Engineer: A tyrosine on a strand near the target's N-terminus sits among the antibody's loops. The target is a bacterial DUF7718 domain-containing protein, and the binder is an Fv with heavy (HC) and light (LC) chains.

Target: MREIEYLVYLSPEMEDRLRVSALQEQGSILGFVVQYEAFLKGEWRPIVRYDTAHGFSHRDRIRPSGVMEKQPLFFDSYNLALTHASLDLKANWASYRDAYEQEMKE

Starting design: VH: EVQLVQSGGGLVQPGRSLRLSCTASGFTFSNHRMSWVRQAPGKGLEWVGFIRSKAYGSTTEYAASVKGRFTISRDDSKSIAYLQMNSLKTEDTAVYYCTRTFSGFDYWGQGTLVTVSS VL: DVVMTQSPLSLPVTPGEPASISCRSSQSPLNLIGLNGLDWYLQKPGQSPQLLIYLVSERFSGVPDRFSGSGSGTDFTLKISRVEAEDVGVYYCMQSTDDDVDTFGPGTKVDIK

Backbone model:
């Protein structure tokens, strides 16, 4: 059984990152958290989180107010859900950040 | 600031025991795996073992060279990791480092010399 | 068991010139989430080791950008674009993907010629 724990930076300024936490055993992901974080107004803020809390995969969009918008995900395995989460956040972190920052102004 | 301050160590005879301590500050200790790494005089780094975070049951893994003789433990209330070394051999002579594990071994203690000699 | 090798084992350098260190693992450090658990550490004379690079190419906080890592499969490289006097010491690669075991390479001693 191997824990996976990393920060993966997404921008040259080192102000956008993924926090990755997963547990693997014998070729299977038993659970995970993949969270996009941005450095905004002097602190790291969680923006989007994919995790397997409550026994199923879901995505939380975390608003500046702290309100969470939860979306269940339906994949055949946590391996597939984790792959989706990583691809989504690596491709779309800037859009998630822009939406979050716009809401901070409001 | 993250700090790992080590204590213990010294000169001991073969077959005896010694306990090293690693006191952590500047982070939530219970959330992190802690590792021990040693370096024999004039040699390279050798991984000794680790203890998983509380969330993973604080379970341990060891290098084959120390398994059955060394025990890693943690006291999360005091933020201390321990290395209990039993049945010490002359080949255990080394500087012992504790290190935090997150995105690699990101912070290291200052090292503690253990000398095993008659 | 994973075996790590490094080349060269000793590397004399001239300040201002580039340096390159190779690391090879006996099996790929690629994990199930598509990340390579391959790190680089520097131990300066008389000091504890310090993390330079993790996940092949991620620079740790405070590490100058003259340090870079690359590689895939079983072959990995640390480069120093312009060596400075403070860069002397022993460089270690390490793999952390093997179940329940972390493995260091033998080290590469970098010294001013």
């Amino acid at each position: 059984m191997r824990e996976i724990e990393y920060l993966v930076y997404l921008s040259p300024e080192m102000e956008d990152r993924l926090r990755v936490s997963a547990l693997q055993e014998q070729g299977s992901i038993l659970g995970f958290v993949v969270q996009y974080e941005a450095f905004l107004k002097g602190e790291w803020r969680p923006i989007v989180r994919y995790d397997t809390a409550h026994g199923f995969s879901h995505r939380d969009r975390i608003r500046p107010s702290g309100v969470m918008e939860k979306q269940p995900l339906f994949f055949d395995s946590y391996n597939l859900a984790l792959t989706h989460a990583s691809l989504d956040l690596k491709a779309n972190w800037a859009s998630y950040r822009d939406a979050y920052e716009q809401e901070m102004k409001e | 600031e993250v700090q790992l301050v080590q204590s213990g160590g010294g000169l001991v005879q073969p077959g005896r025991s010694l306990r090293l301590s690693c006191t952590a500050s500047g982070f939530t200790f219970s959330n992190h795996r802690m590792s021990w790494v040693r370096q024999a005089p004039g040699k390279g780094l050798e991984w000794v073992g680790f203890i998983r975070s509380k969330a993973y049951g604080s379970t341990t893994e060891y290098a084959a060279s120390v398994k059955g003789r060394f025990t890693i433990s943690r006291d999360d209330s005091k933020s201390i990791a321990y290395l209990q070394m039993n049945s010490l051999k002359t080949e255990d002579t080394a500087v012992y480092y504790c290190t935090r594990t997150f995105s690699g071994f990101d912070y290291w203690g200052q090292g503690t010399l253990v000398t095993v000699s008659s | 068991d994973v075996v790590m090798t490094q080349s060269p084992l000793s590397l004399p350098v001239t300040p201002g010139e580039p340096a390159s260190i190779s690391c090879r693992s006996s099996q790929s450090p690629l994990n199930l989430i598509g990340l390579n658990g391959l790190d680089w550490y520097l131990q300066k004379p008389g000091q504890s080791p310090q993390l330079l690079i993790y996940l092949v190419s991620e620079r740790f906080s405070g590490v100058p950008d003259r340090f870079s890592g690359s590689g895939s499969g079983t072959d990995f490289t640390l480069k120093i674009s312009r060596v400075e006097a403070e860069d002397v010491g022993v460089y270690y690669c390490m793999q952390s993907t093997d179940d329940d075991v972390d493995t260091f390479g033998p080290g590469t001693k970098v010294d001013i010629k």

Analyst: That tyrosine is target Y6, with every chain numbered sequentially rather than by an antibody scheme. All structures and binding changes here are predictions, not measurements.

Engineer: What does LC L32→I do in CDR-L1?

Analyst: It is predicted to be very harmful. The leucine lies against target Q24, G27, S28 and I29, and its backbone hydrogen-bonds to Q24. Isoleucine branches nearer the backbone, which might strain that fit, but the variant has no reliable placement.

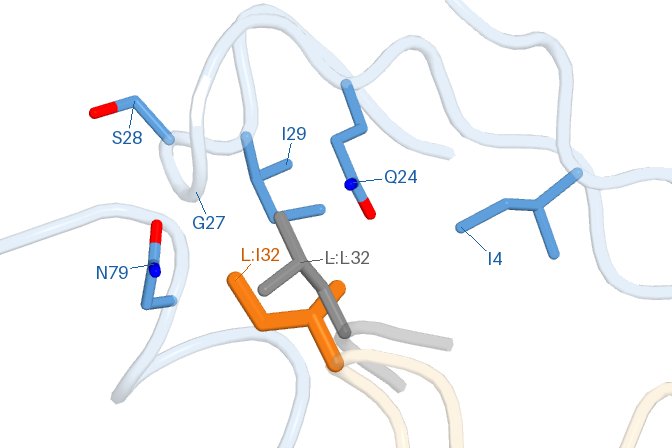
LC L32→I near target Q24 and I29, with old side chains gray, new ones orange and target residues blue. Only one of the repeated predictions is pictured each time, with dashes for its possible hydrogen bonds; the text follows the consensus of the predictions, so the two can differ.

Engineer: And HC G104→V / LC D98→W / LC D100→L, in the CDR3 loops?

Analyst: That is a far poorer predicted binder. LC D98 makes a backbone hydrogen bond to target R2, LC D100 grazes M1 and R2, and HC G104 grazes Y6. Added bulk or lost negative charge could matter, but the pose is uncertain and the substitutions cannot be separated.

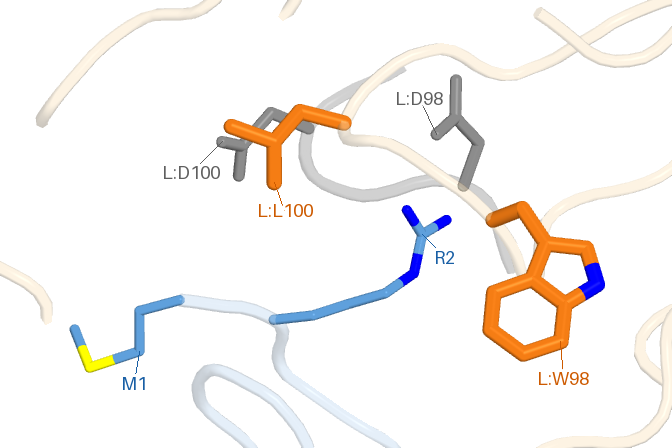
LC D98→W / LC D100→L beside target M1 and R2.

Engineer: How about HC R33→K / LC I33→Y / LC G37→W, in the CDR1 loops?

Analyst: Together they are predicted to be very harmful. HC R33 forms a salt bridge with target E3, LC I33 nestles against I4 and L82, and LC G37 skims Y6. The aromatic rings may crowd the site, though no dependable structure emerges.

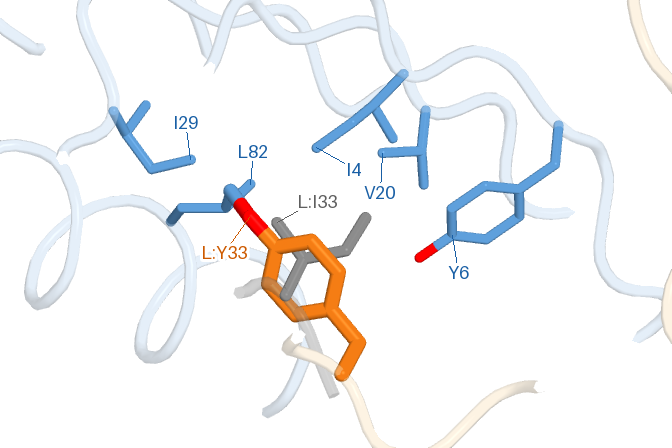
LC I33→Y among target I4, Y6 and L82.

Engineer: What about LC V101→L in CDR-L3?

Analyst: It is predicted to be harmless but no help. The backbone hydrogen bond to target R2 fades to a slight touch, and LC S96 loses its bond to Y6. Neither appears essential, and the starting design stays.

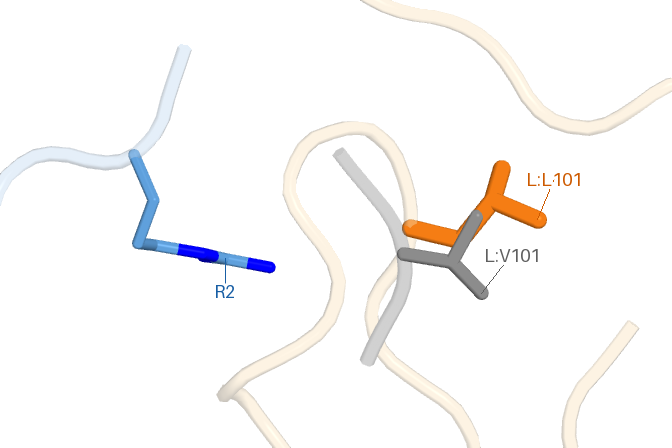
LC V101→L beside target R2.

Engineer: What happens with LC L32→E?

Analyst: The variant is a much poorer predicted binder, with no trustworthy pose. A carboxylate is probably ill suited to leucine's spot against hydrophobic target I29.

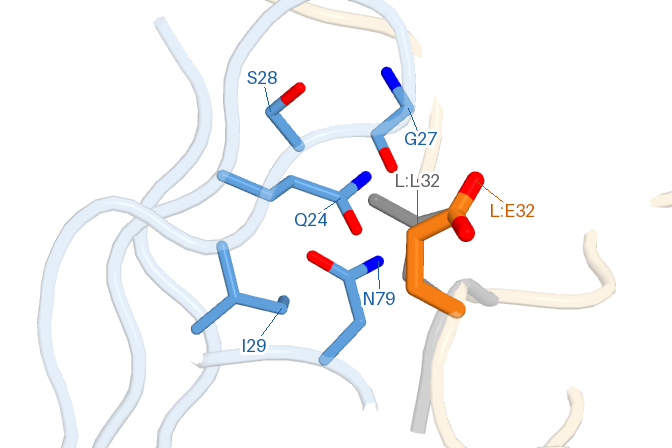
LC L32→E near target Q24 and I29.

Engineer: And next door, LC I33→L?

Analyst: This is predicted to be very harmful, and the arrangement becomes unclear. Leucine matches isoleucine in size and greasiness, so shape may matter against target I4 and L82.

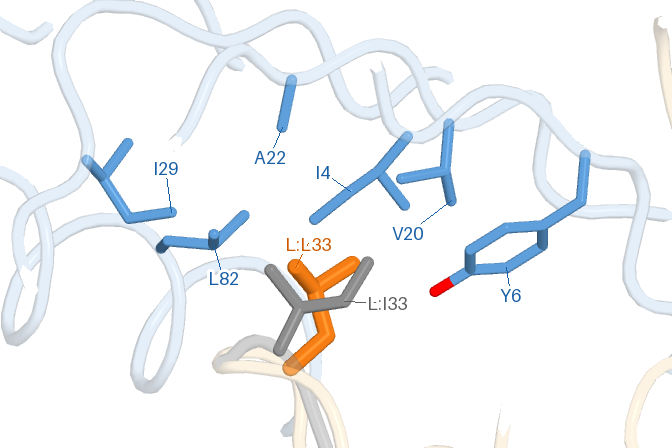
LC I33→L among target I4, I29 and L82.

Engineer: How does LC T97→Y fare in CDR-L3?

Analyst: It makes a far poorer predicted binder. Threonine only brushes target R2, and tyrosine yields no convincing pose, so the contacts do not explain the drop.

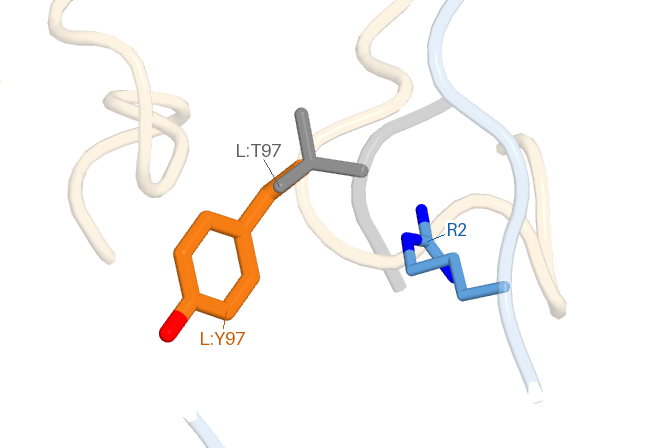
LC T97→Y beside target R2.

Engineer: What of HC Y56→E in CDR-H2?

Analyst: It is predicted to be harmful. The ring rests against target E3 and L23. Glutamate's position is uncertain, but it would offer less surface to L23 and could repel E3.

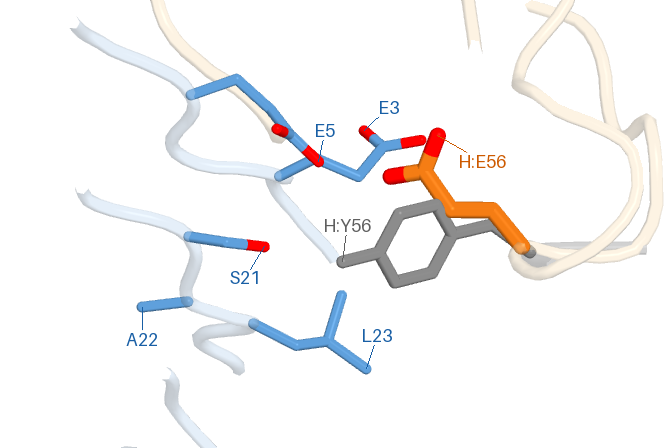
HC Y56→E, overlaid on the earlier pose, near target E3 and L23.

Engineer: And HC F102→P in CDR-H3?

Analyst: That is a poorer predicted binder, without a settled pose. Phenylalanine covers target E5 and L7. Proline removes the aromatic surface and may distort neighbouring HC S103, which hydrogen-bonds to the target's backbone there.

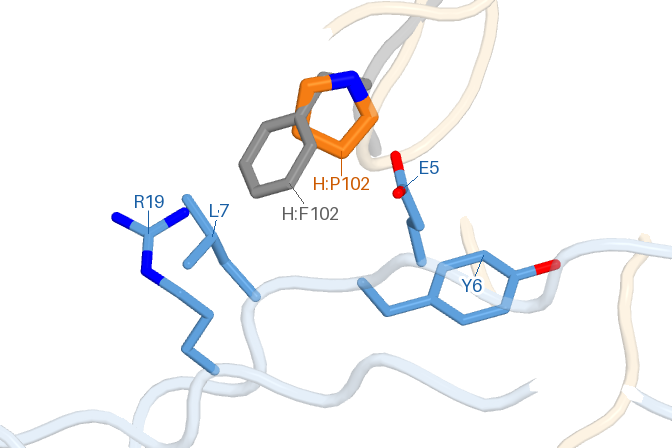
HC F102→P near target E5 and L7.

Engineer: What about LC L55→D / LC T97→L / LC D98→V?

Analyst: The set is predicted to be very harmful. LC L55, in CDR-L2, leans on target Y6, while the CDR-L3 pair lies by R2. Placing charge against the ring or removing it near arginine could hurt, but no reliable structure points to a cause.

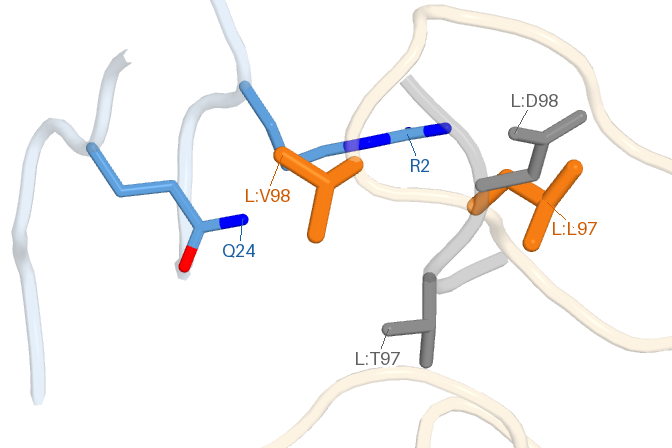
LC T97→L / LC D98→V, overlaid on the earlier pose, near target R2 and Q24.

Engineer: How about HC R52→G / LC L32→I / LC D99→E?

Analyst: This is a better predicted binder and becomes the best design so far. In CDR-L3, the aspartate only grazes target R2 and Q24, whereas the longer glutamate lies along Q24 and E25 and hydrogen-bonds to the Q26 backbone. Its own backbone bonds to R2.

In CDR-H2, glycine gives up the bond to target M1 and the salt bridge to E3. HC R33 also loses its bridge, but HC S53 now hydrogen-bonds to E3. LC I32 keeps leucine's packing without the Q24 bond, and LC N31 leaves I4. Since LC L32→I alone is predicted to be very harmful, context evidently matters, and no single substitution earns the credit.

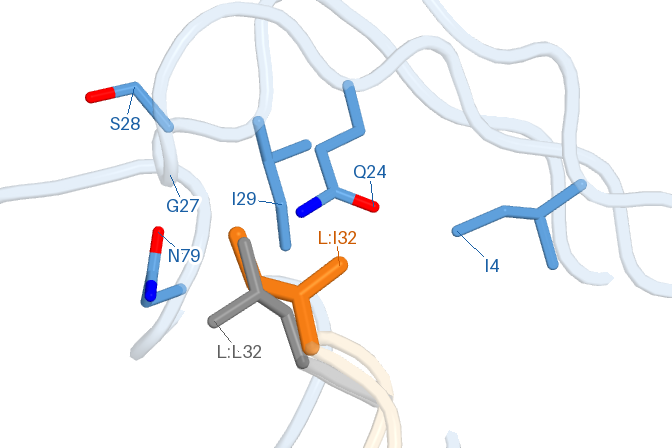
LC L32→I near target Q24, G27, S28 and I29.

Engineer: On that design, what does LC Y54→T do in the framework?

Analyst: It is predicted to be harmful. Tyrosine touches target Y6 and hydrogen-bonds to the L7 backbone, which threonine seems too short to do. New contacts from HC F102 to R19 and LC E99 to Q24 do not compensate.

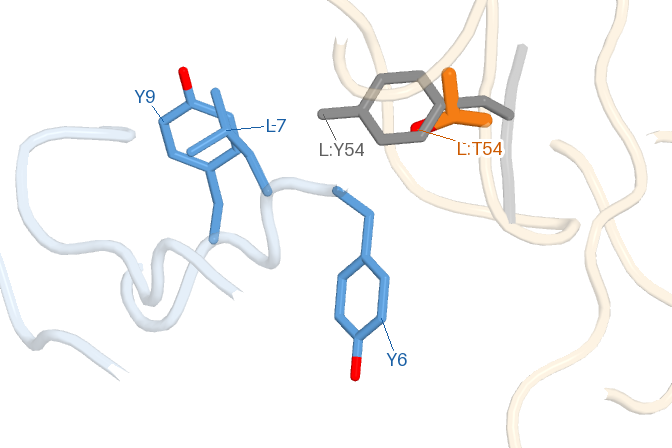
LC Y54→T near target Y6 and L7.

Engineer: And LC L55→Q?

Analyst: A much poorer predicted binder results, with no credible pose. Target Y6 probably prefers leucine's nonpolar surface to an amide, which also fits the earlier aspartate variant.

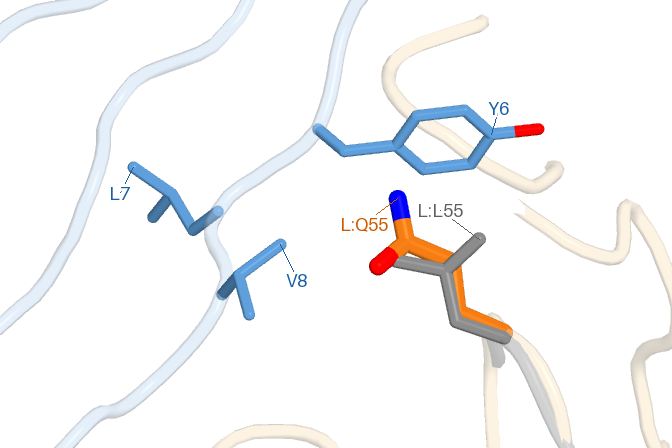
LC L55→Q, overlaid on the earlier pose, near target Y6.

Engineer: What about LC I33→M?

Analyst: It is predicted to be very harmful, and its placement is unresolved. With the leucine and tyrosine variants, this suggests that target I4 and L82 suit isoleucine's particular branched shape.

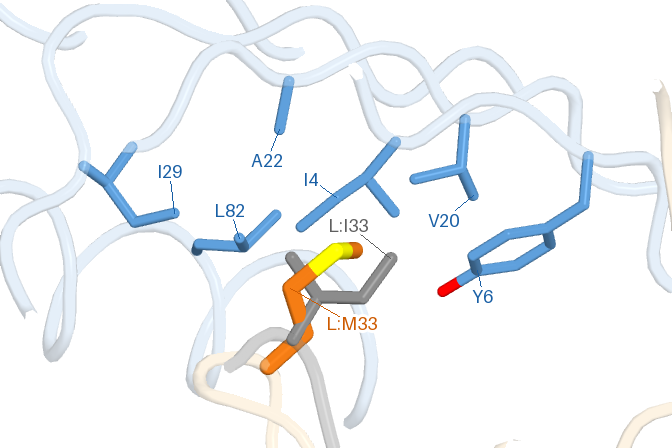
LC I33→M among target I4, I29 and L82.

Engineer: How does LC L35→Y fare in CDR-L1?

Analyst: It is predicted to be helpful, and is carried forward. Leucine scarcely reaches target Y6 and V8. The larger ring settles against both and hydrogen-bonds to K90, plausibly filling spare room. LC N31 gains a bond to Y6 and LC I33 reaches I29, while LC Y54 loses its contact with Y6.

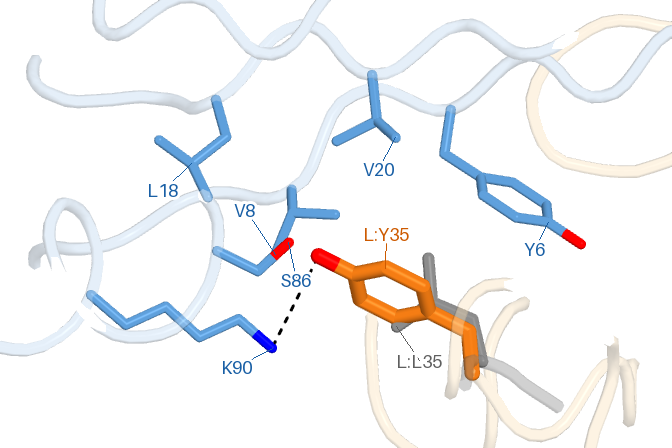
LC L35→Y near target Y6, V8 and K90.

Engineer: And HC R33→Q?

Analyst: That gives a better predicted binder, now the best design so far. Arginine hydrogen-bonds to the target E3 backbone but sits close to positively charged R2. Neutral glutamine hardly touches E3, and HC F50 now meets R2. Relieved repulsion may outweigh the lost bond, and the earlier lysine variant keeps that charge.

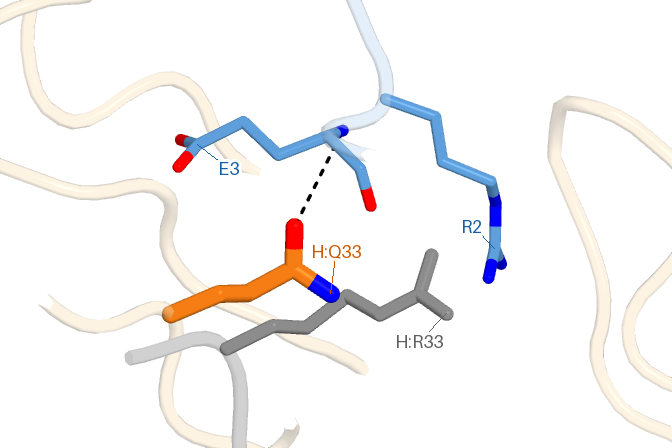
HC R33→Q near target R2 and E3.

Engineer: What does LC N31→Q do in CDR-L1?

Analyst: It is predicted to be harmful. Asparagine hydrogen-bonds to target Y6, while the longer amide finds no stable partner and the pose moves. LC I32 trades Q24, G27 and S28 for L82, and HC F102 and HC S103 gain contact with Y6. The shorter reach appears to fit better.

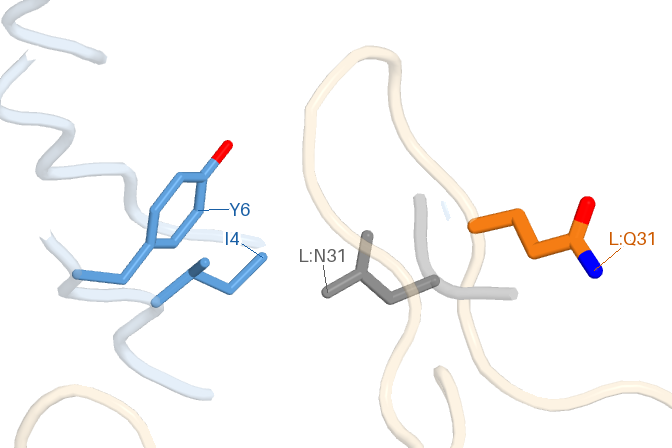
LC N31→Q near target I4 and Y6.

Engineer: Which design is best overall?

Analyst: The one carrying HC R33→Q / HC R52→G / LC L32→I / LC L35→Y / LC D99→E. It is a far better predicted binder than the start, with moderate confidence in its interface.

Final design: VH: EVQLVQSGGGLVQPGRSLRLSCTASGFTFSNHQMSWVRQAPGKGLEWVGFIGSKAYGSTTEYAASVKGRFTISRDDSKSIAYLQMNSLKTEDTAVYYCTRTFSGFDYWGQGTLVTVSS VL: DVVMTQSPLSLPVTPGEPASISCRSSQSPLNIIGYNGLDWYLQKPGQSPQLLIYLVSERFSGVPDRFSGSGSGTDFTLKISRVEAEDVGVYYCMQSTDEDVDTFGPGTKVDIK

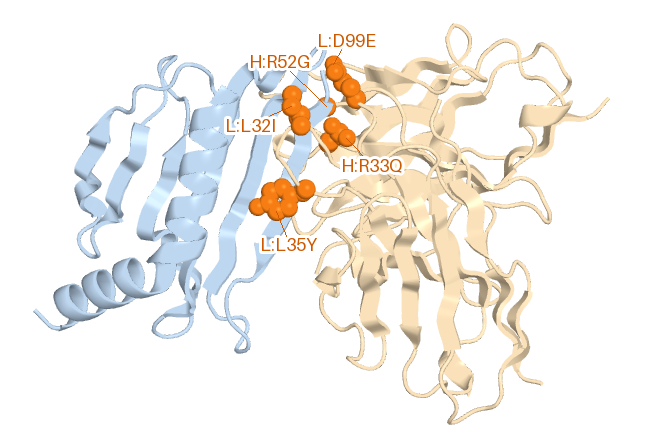
The final complex, with the target pale blue, the binder pale orange and substituted side chains as orange spheres.

Engineer: So what does this target want?

Analyst: Around target Y6, the predictions favor tyrosine at LC 35, leucine at LC 55 and a short amide at LC 31. They favor isoleucine at LC 33 against I4, I29 and L82, and a branched hydrophobe at LC 32, its best shape depending on context. Aromatics at HC 56 and HC 102 cover the target's strands, while LC Y54 and HC S103 bond to the backbone and HC S53 to E3.

Near target R2, they favor a neutral HC 33, with LC D102 supplying a salt bridge and LC E99 reaching on toward Q26. They disfavor polar replacements at LC 32 and LC 55, tyrosine at LC 97, loss of the contacting aromatics, and even conservative swaps at LC 31 and LC 33.